# Mutating a minibinder against a Mesorhizobium DUF982 protein

The starting design is a helical, 72-residue minibinder aimed at a DUF982 domain-containing protein from Mesorhizobium. Every structure and binding effect here is a computed prediction and may be mistaken.

Target sequence: MGTFLPLFVKLVDRKSMTVSSICEAEDALQGQWPNKGAAAYRDACRLIAEAKDGSCSPAVAFAAFKAAAIDQHLLQPEPGARHVEQRAINHRDDEPPSPSIK

Starting design: GSSSSRSLRELRKEFEEFGKEFPEFAKYFEKYIKSNGGENPESMMMFLRVLREELRENPEFYEEMKKYLKSR

A model of the two together, with the target as the first chain:
């Protein structure tokens, strides 16, 4: 059974979840969302239920969940993915753009 | 004003591009777009963008979709 690339979701009550399956998405949908009236949220709930029932592709339901999380700004960066890894052991060494006196 | 007309036009363009890129899935996703009722085009555009990205970048996602459609 395939799992999906994990989503790192932070709910309103600051509960963080890693979601990589339909079951985990269903659990997250039961948590604290900013707006449970939003179309994307309601569609995700419906499609997740349809996927569990076999009426919808699990991939489609997962994509709907991801869209709902993006819609409400709940996705977090992947943990451990440091964009600027050596960036700031210390800021003391500023001024790499040498003072161009010219 | 005209902002909701613009959003619907953009949604149609997004779906047309999706159908060109993934014609094998277009009719299947048309059903889900209709299910949303079309009242919130920004939500639907976000859904389509997620689908396009996953299908392009995640071979397992693509294969799960193919397997699902084939078994139906």
């Amino acid at each position: 059974m395939g799992t999906f690339l994990p989503l790192f979701v932070k709910l309103v009550d600051r509960k963080s979840m890693t979601v990589s399956s339909i079951c985990e998405a269903e659990d997250a949908l039961q948590g604290q969302w900013p707006n449970k009236g939003a179309a994307a949220y309601r569609d995700a709930c419906r499609l997740i239920a349809e996927a569990k029932d076999g009426s919808c592709s699990p991939a489609v339901a997962f994509a709907a969940f991801k869209a709902a999380a993006i819609d409400q700004h709940l996705l977090q960066p992947e943990p451990g993915a440091r964009h600027v890894e050596q960036r700031a052991i210390n800021h003391r060494d500023d001024e790499p753009p040498s003072p161009s006196i010219k | 004003g005209s902002s909701s007309s613009r959003s619907l036009r953009e949604l149609r363009k997004e779906f047309e591009e999706f159908g060109k890129e993934f014609p094998e899935f277009a009719k299947y996703f048309e059903k889900y777009i209709k299910s949303n009722g079309g009242e919130n085009p920004e939500s639907m555009m976000m859904f389509l963008r997620v689908l396009r990205e996953e299908l392009r970048e995640n071979p397992e996602f693509y294969e799960e979709m193919k397997k699902y459609l084939k078994s139906r």

The binder's third helix lays M46, F47, V50 and L51 along an alanine-rich target helix, where binder E54 forms a salt bridge with target K66. From the second helix, Y28, F29 and Y32 gather around target V60. On the fourth, F61 reaches target F4, A59 and A63, while Y68 hydrogen-bonds to the backbone of the target's S55–S57 loop. This is the first working design, and each round is compared with the working design of the moment.

## Round 1: Y32E+L51R

Y32E+L51R is predicted to destabilize the complex severely. Binder Y32 covers target L47 and V60, and L51 rests on target A63. The variant cannot be placed reliably, plausibly because charges suit these nonpolar surfaces poorly.

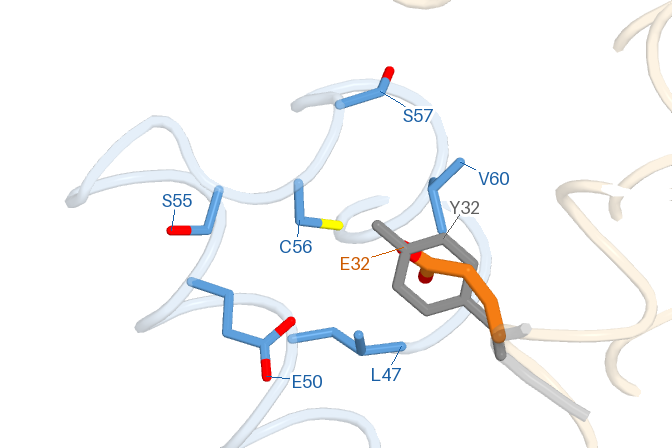
Y32E, overlaid on the earlier pose near target L47 and V60, with the old side chain gray, the new one orange and target residues blue. In every panel, a dashed line is a polar contact in that particular model; the text counts only contacts that most of the models share.

## Round 2: S35R+N58D

With S35R+N58D, the modelled interaction gets stronger, and both mutations are kept. Binder position 35 makes no lasting contact before or after. D58 touches target L5 as N58 does, but adds a hydrogen bond to its backbone. A carboxylate is a good partner for a backbone NH, which may explain the gain, though neither mutation is tested alone. Elsewhere, binder E64 gains target F4 and P58, while Y28 releases target S57.

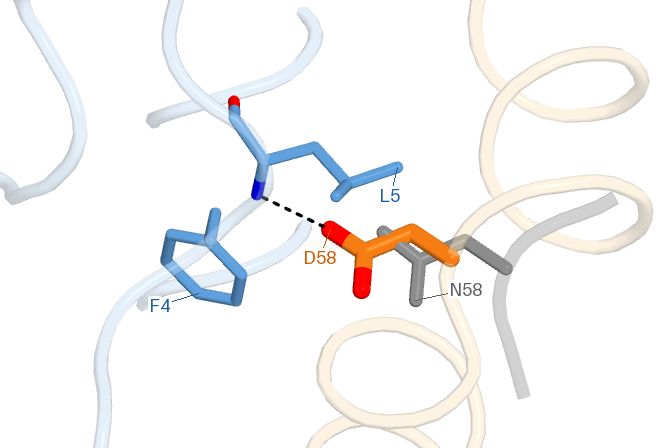
N58D beside target F4 and L5.

## Round 3: Y28Q+E64R

Predicted binding is sharply reduced by Y28Q+E64R. Binder Q28 gives up the tyrosine's contact with target V60, and R64 only grazes the target where E64 lies against F4, P58 and A59. Binder F47 and L51 also lose contacts, suggesting a wider loosening.

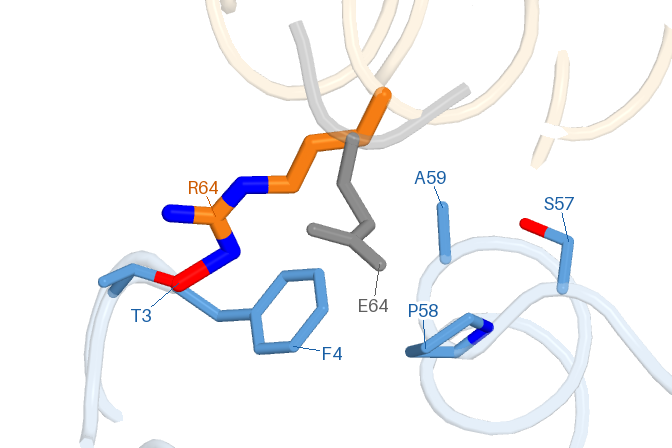
E64R near target F4, P58 and A59.

## Round 4: D58I+R72L

The modelled interaction gets much weaker with D58I+R72L. Binder I58 still touches target L5, but its hydrocarbon side chain cannot hydrogen-bond to the backbone. Position 72 has no stable contact in either form, so the lost bond is the likelier cause.

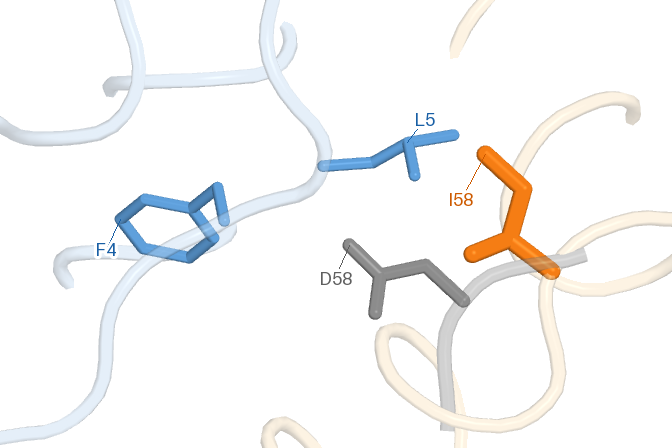
D58I beside target F4 and L5.

## Round 5: R35E+S43R

R35E+S43R leaves predicted binding essentially unchanged and is not adopted. Binder position 35 stays free of the target despite its charge reversal. R43 settles against target A39 and A40, which serine only brushes, while binder F47 loses target V60.

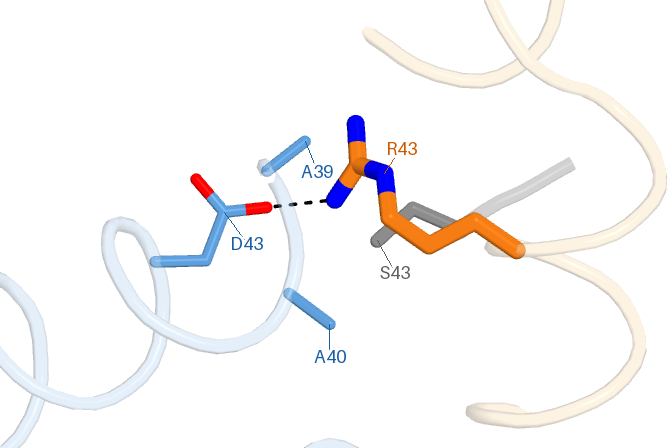
S43R near target A39, A40 and D43.

## Round 6: F29D+L51E

F29D+L51E greatly weakens the modelled interaction. The original binder side chains cover target V60 and A63, and with acids in their place no dependable pose emerges. Burying a charge means stripping away its water, a cost these nonpolar residues probably cannot repay.

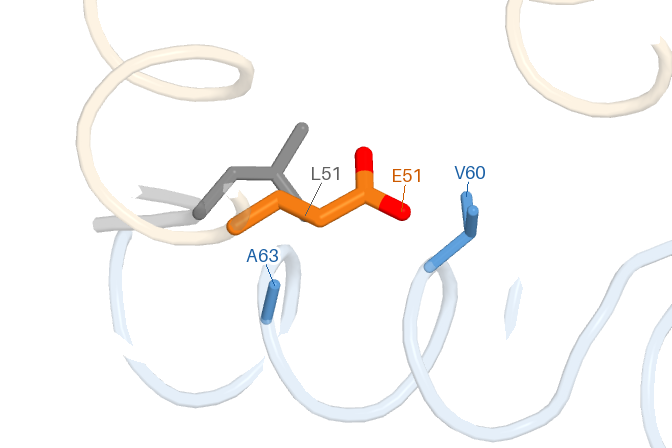
L51E near target V60 and A63.

## Round 7: M46L+E60Y

M46L+E60Y is predicted to stabilize the complex, and the pair joins the working design. Binder L46 keeps methionine's contacts with target A67 and I70 and also reaches D71. Where E60 skims the target's N-terminus, Y60 lies along G2, T3 and F4 and hydrogen-bonds to the G2 backbone. Tyrosine's broad ring and polar tip seem suited to this stretch, although leucine may contribute too.

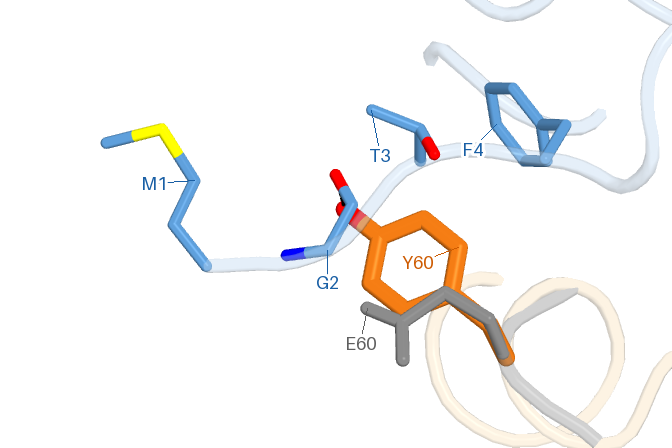
E60Y beside target G2, T3 and F4.

## Round 8: E54D+M65L

Predicted binding is improved by E54D+M65L, so both carry forward. The shorter binder D54 retains the salt bridge to target K66 but no longer packs against it. L65 only brushes target A59 and V60, where methionine sits more closely. These contacts do not explain the gain.

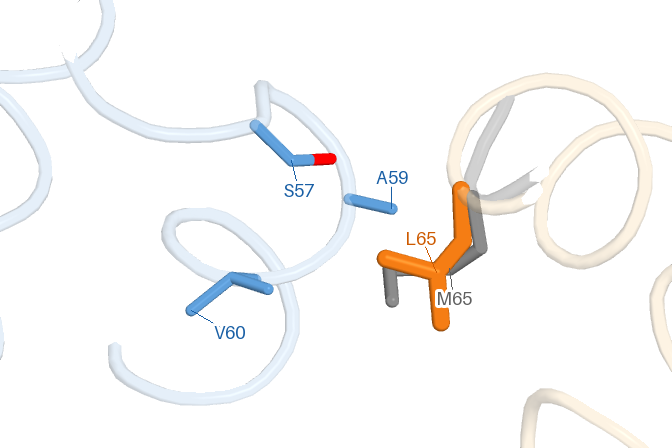
M65L near target S57, A59 and V60, with the old binder overlaid on the new pose.

## Round 9: Y28I+L46R

With Y28I+L46R, the modelled interaction gets weaker. Binder I28 loses tyrosine's faint contact with target V60. R46 keeps leucine's partners and adds a salt bridge to target D71. Exposed salt bridges often yield little, and a charge may be unwelcome beside target A67 and I70, but either mutation could be responsible.

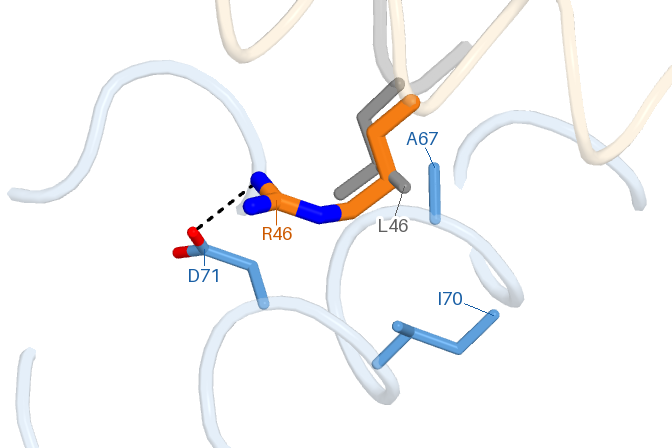
L46R beside target A67, I70 and D71.

## Round 10: L46K+E64Y

L46K+E64Y is predicted to destabilize the complex markedly. It puts a charge at the binder position facing target A67, I70 and D71, and a bulky ring where E64 meets target A59. The resulting pose is too uncertain for new contacts to be read.

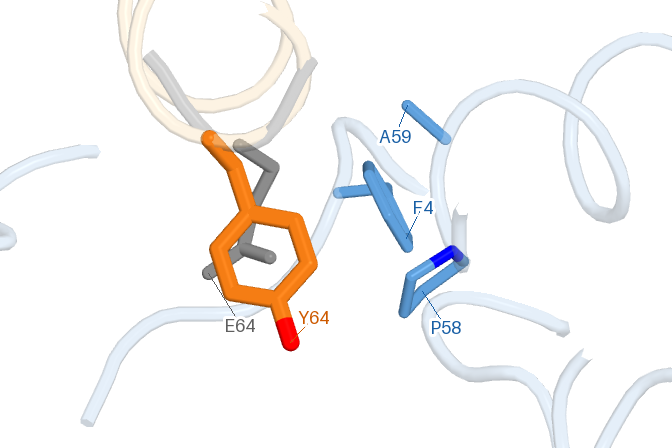
E64Y, overlaid on the earlier pose near target F4, P58 and A59.

## Round 11: F29L+D58P

Predicted binding falls steeply with F29L+D58P. Binder L29 preserves the contact with target V60, but P58 loses both the hydrogen bond and the packing at target L5. The binder shifts, and its Y60 leaves target F4. Proline, rigid and unable to replace that bond, is the more likely culprit.

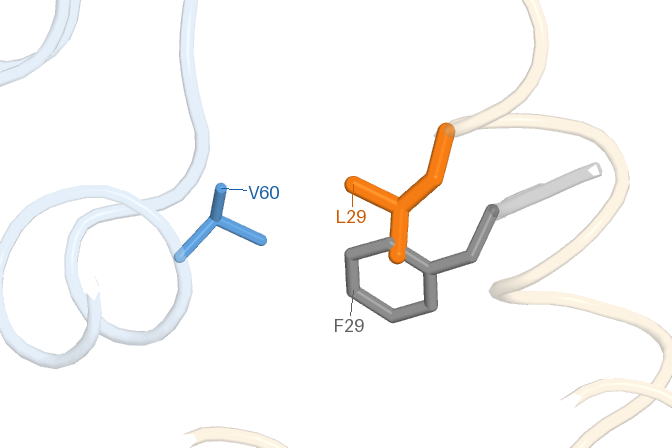
F29L beside target V60.

## Round 12: D54S+E64N

After D54S+E64N, predicted binding is about the same, and the working design stays as it is. Binder S54 drops the salt bridge to target K66, while N64 adds contact with target F4 and a hydrogen bond to the A59 backbone. The effects may cancel, or both may be small.

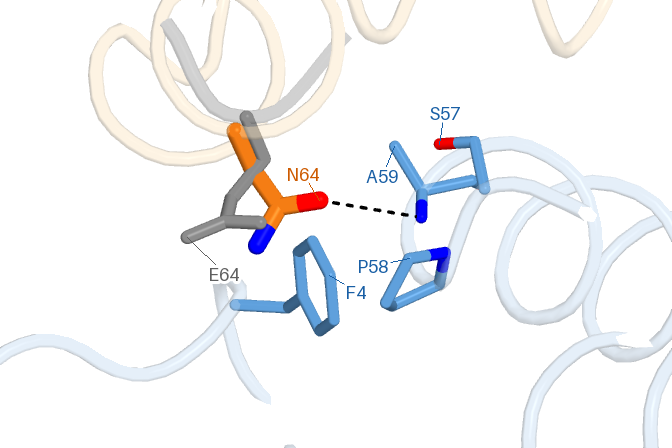
N64, from the E64N mutation, near target F4, P58 and A59.

## Round 13: Y32V+Y60E

Y32V+Y60E reduces predicted binding. The smaller binder V32 falls short of target L47. Restoring E60 removes the hydrogen bond to target G2 and leaves only a light touch on T3 and F4. This fits a useful role for Y60, without separating it from Y32.

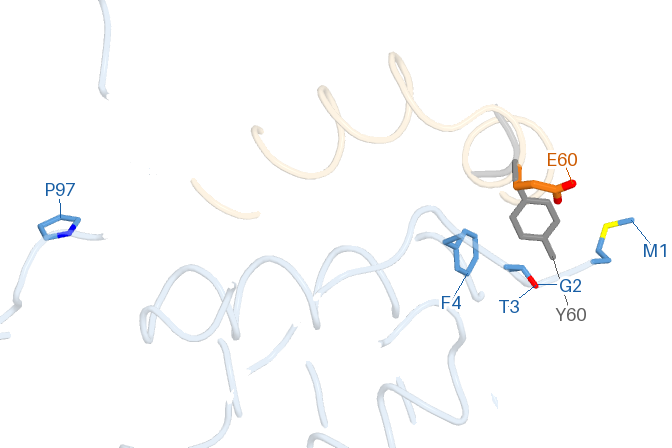
Y60E beside target G2, T3 and F4.

## Round 14: E64Y+Y68Q

The modelled interaction becomes far weaker under E64Y+Y68Q. Binder Y64 contacts target P58 in place of A59. Q68 still touches target S57 but loses C56 and the hydrogen bond to the S55 backbone. Binder Y60 also loses its bond to target G2, so both target loops appear less firmly held.

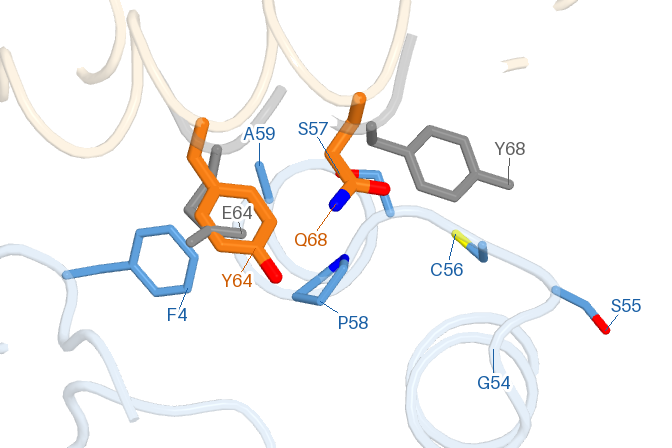
Y68Q and E64Y along the target stretch from S55 to A59.

## Round 15: F47I+K70V

F47I+K70V brings a large drop in predicted binding. Binder F47 spans target V60, A63 and A64, whereas I47 reaches only A64. Position 70 makes no persistent contact either way, which points to the missing ring. New polar links from binder R35 to target E50 and binder N36 to target R46 do not compensate.

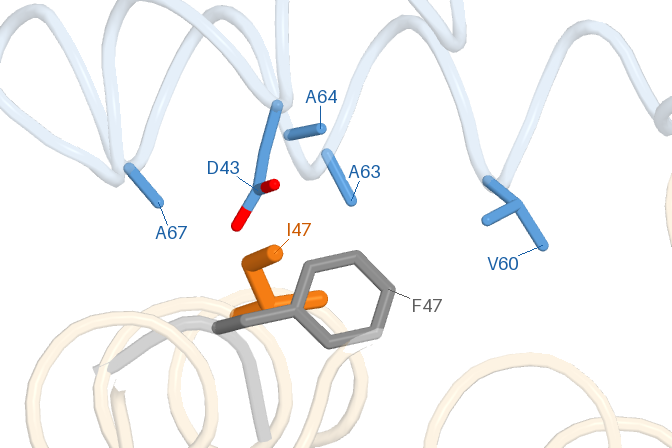
F47I near target V60, A63 and A64.

## Round 16: F61L+K66P

F61L+K66P is predicted to destabilize the complex strongly. Binder F61 bridges target F4, A59 and A63, but L61 retains only A59. Binder position 66 stays clear of the target, yet proline there could distort the fourth helix. The pose moves, and the hydrogen bonds to target G2 and L5 disappear.

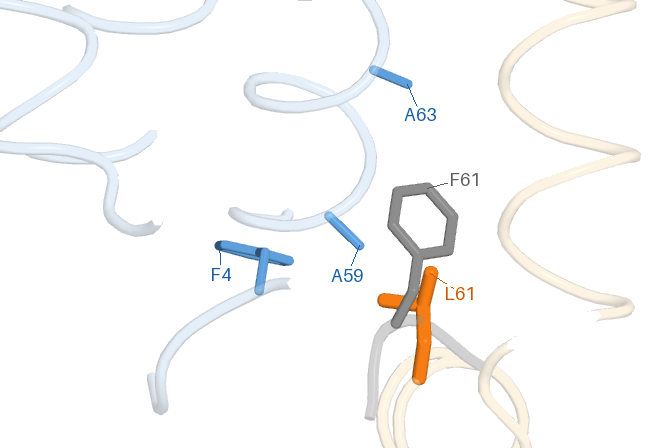
F61L near target F4, A59 and A63.

## Round 17: N40D+D58Y

With N40D+D58Y, predicted binding is greatly reduced. Binder D40 touches target A39 just as asparagine does. Y58 rests on target L5 without the backbone hydrogen bond, and neighbouring binder Y60 loses target G2. Extra bulk seems a poor substitute for aspartate's short polar reach.

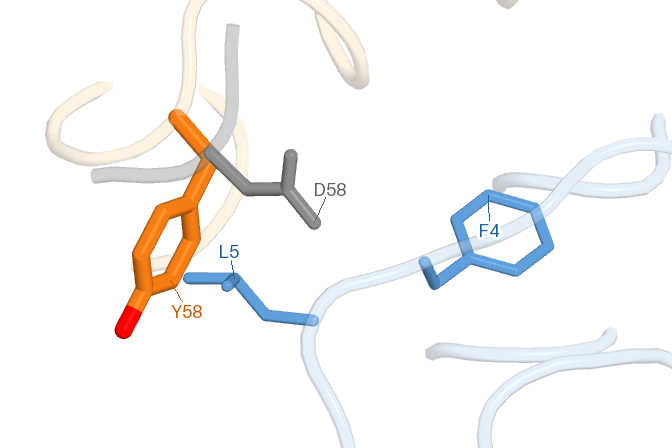
D58Y beside target F4 and L5.

## The final design

The best design comes from round 8 and carries S35R+M46L+E54D+N58D+E60Y+M65L. Its interface is confidently modelled, and its predicted binding is much stronger than that of the start.

Final design: GSSSSRSLRELRKEFEEFGKEFPEFAKYFEKYIKRNGGENPESMMLFLRVLREDLREDPYFYEELKKYLKSR

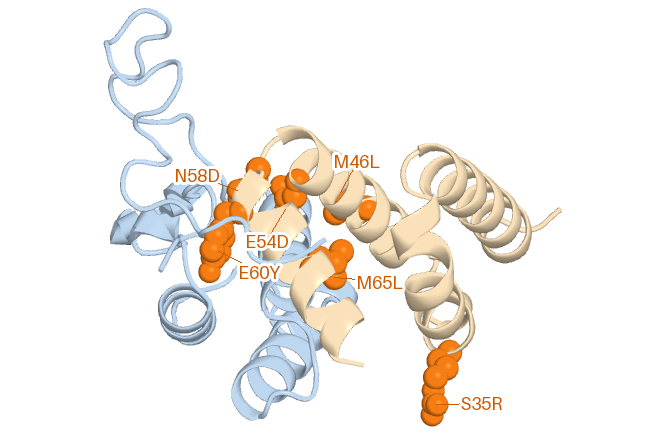
The final complex, with the target pale blue, the binder pale orange and side chains that differ from the start as orange spheres.

## What this target wants from a binder

The mutations all come in pairs, so preferences at single positions are inferences. The predictions favor a nonpolar core over target V60, A63, A64 and A67, built from binder F47 and F61 with F29, L46, V50 and L51. Small alanines leave room for broad rings, and variants that shrink F47 or F61 fare badly. Binder Y32 extends this cover to target L47.

Around the core, the predictions favor side chains that hydrogen-bond to the target's loop backbone: binder D58 to L5, Y60 to G2 and Y68 to S55. Binder E53 and D54 pair with target K66, though D54 appears replaceable. Binder positions 35 and 43 seem tolerant, and position 64 accepts glutamate or asparagine.

The models argue against charges at binder positions 29, 32, 46 and 51, against arginine or tyrosine at 64, against proline within the fourth helix, and against replacements at 58 that give up the backbone hydrogen bond.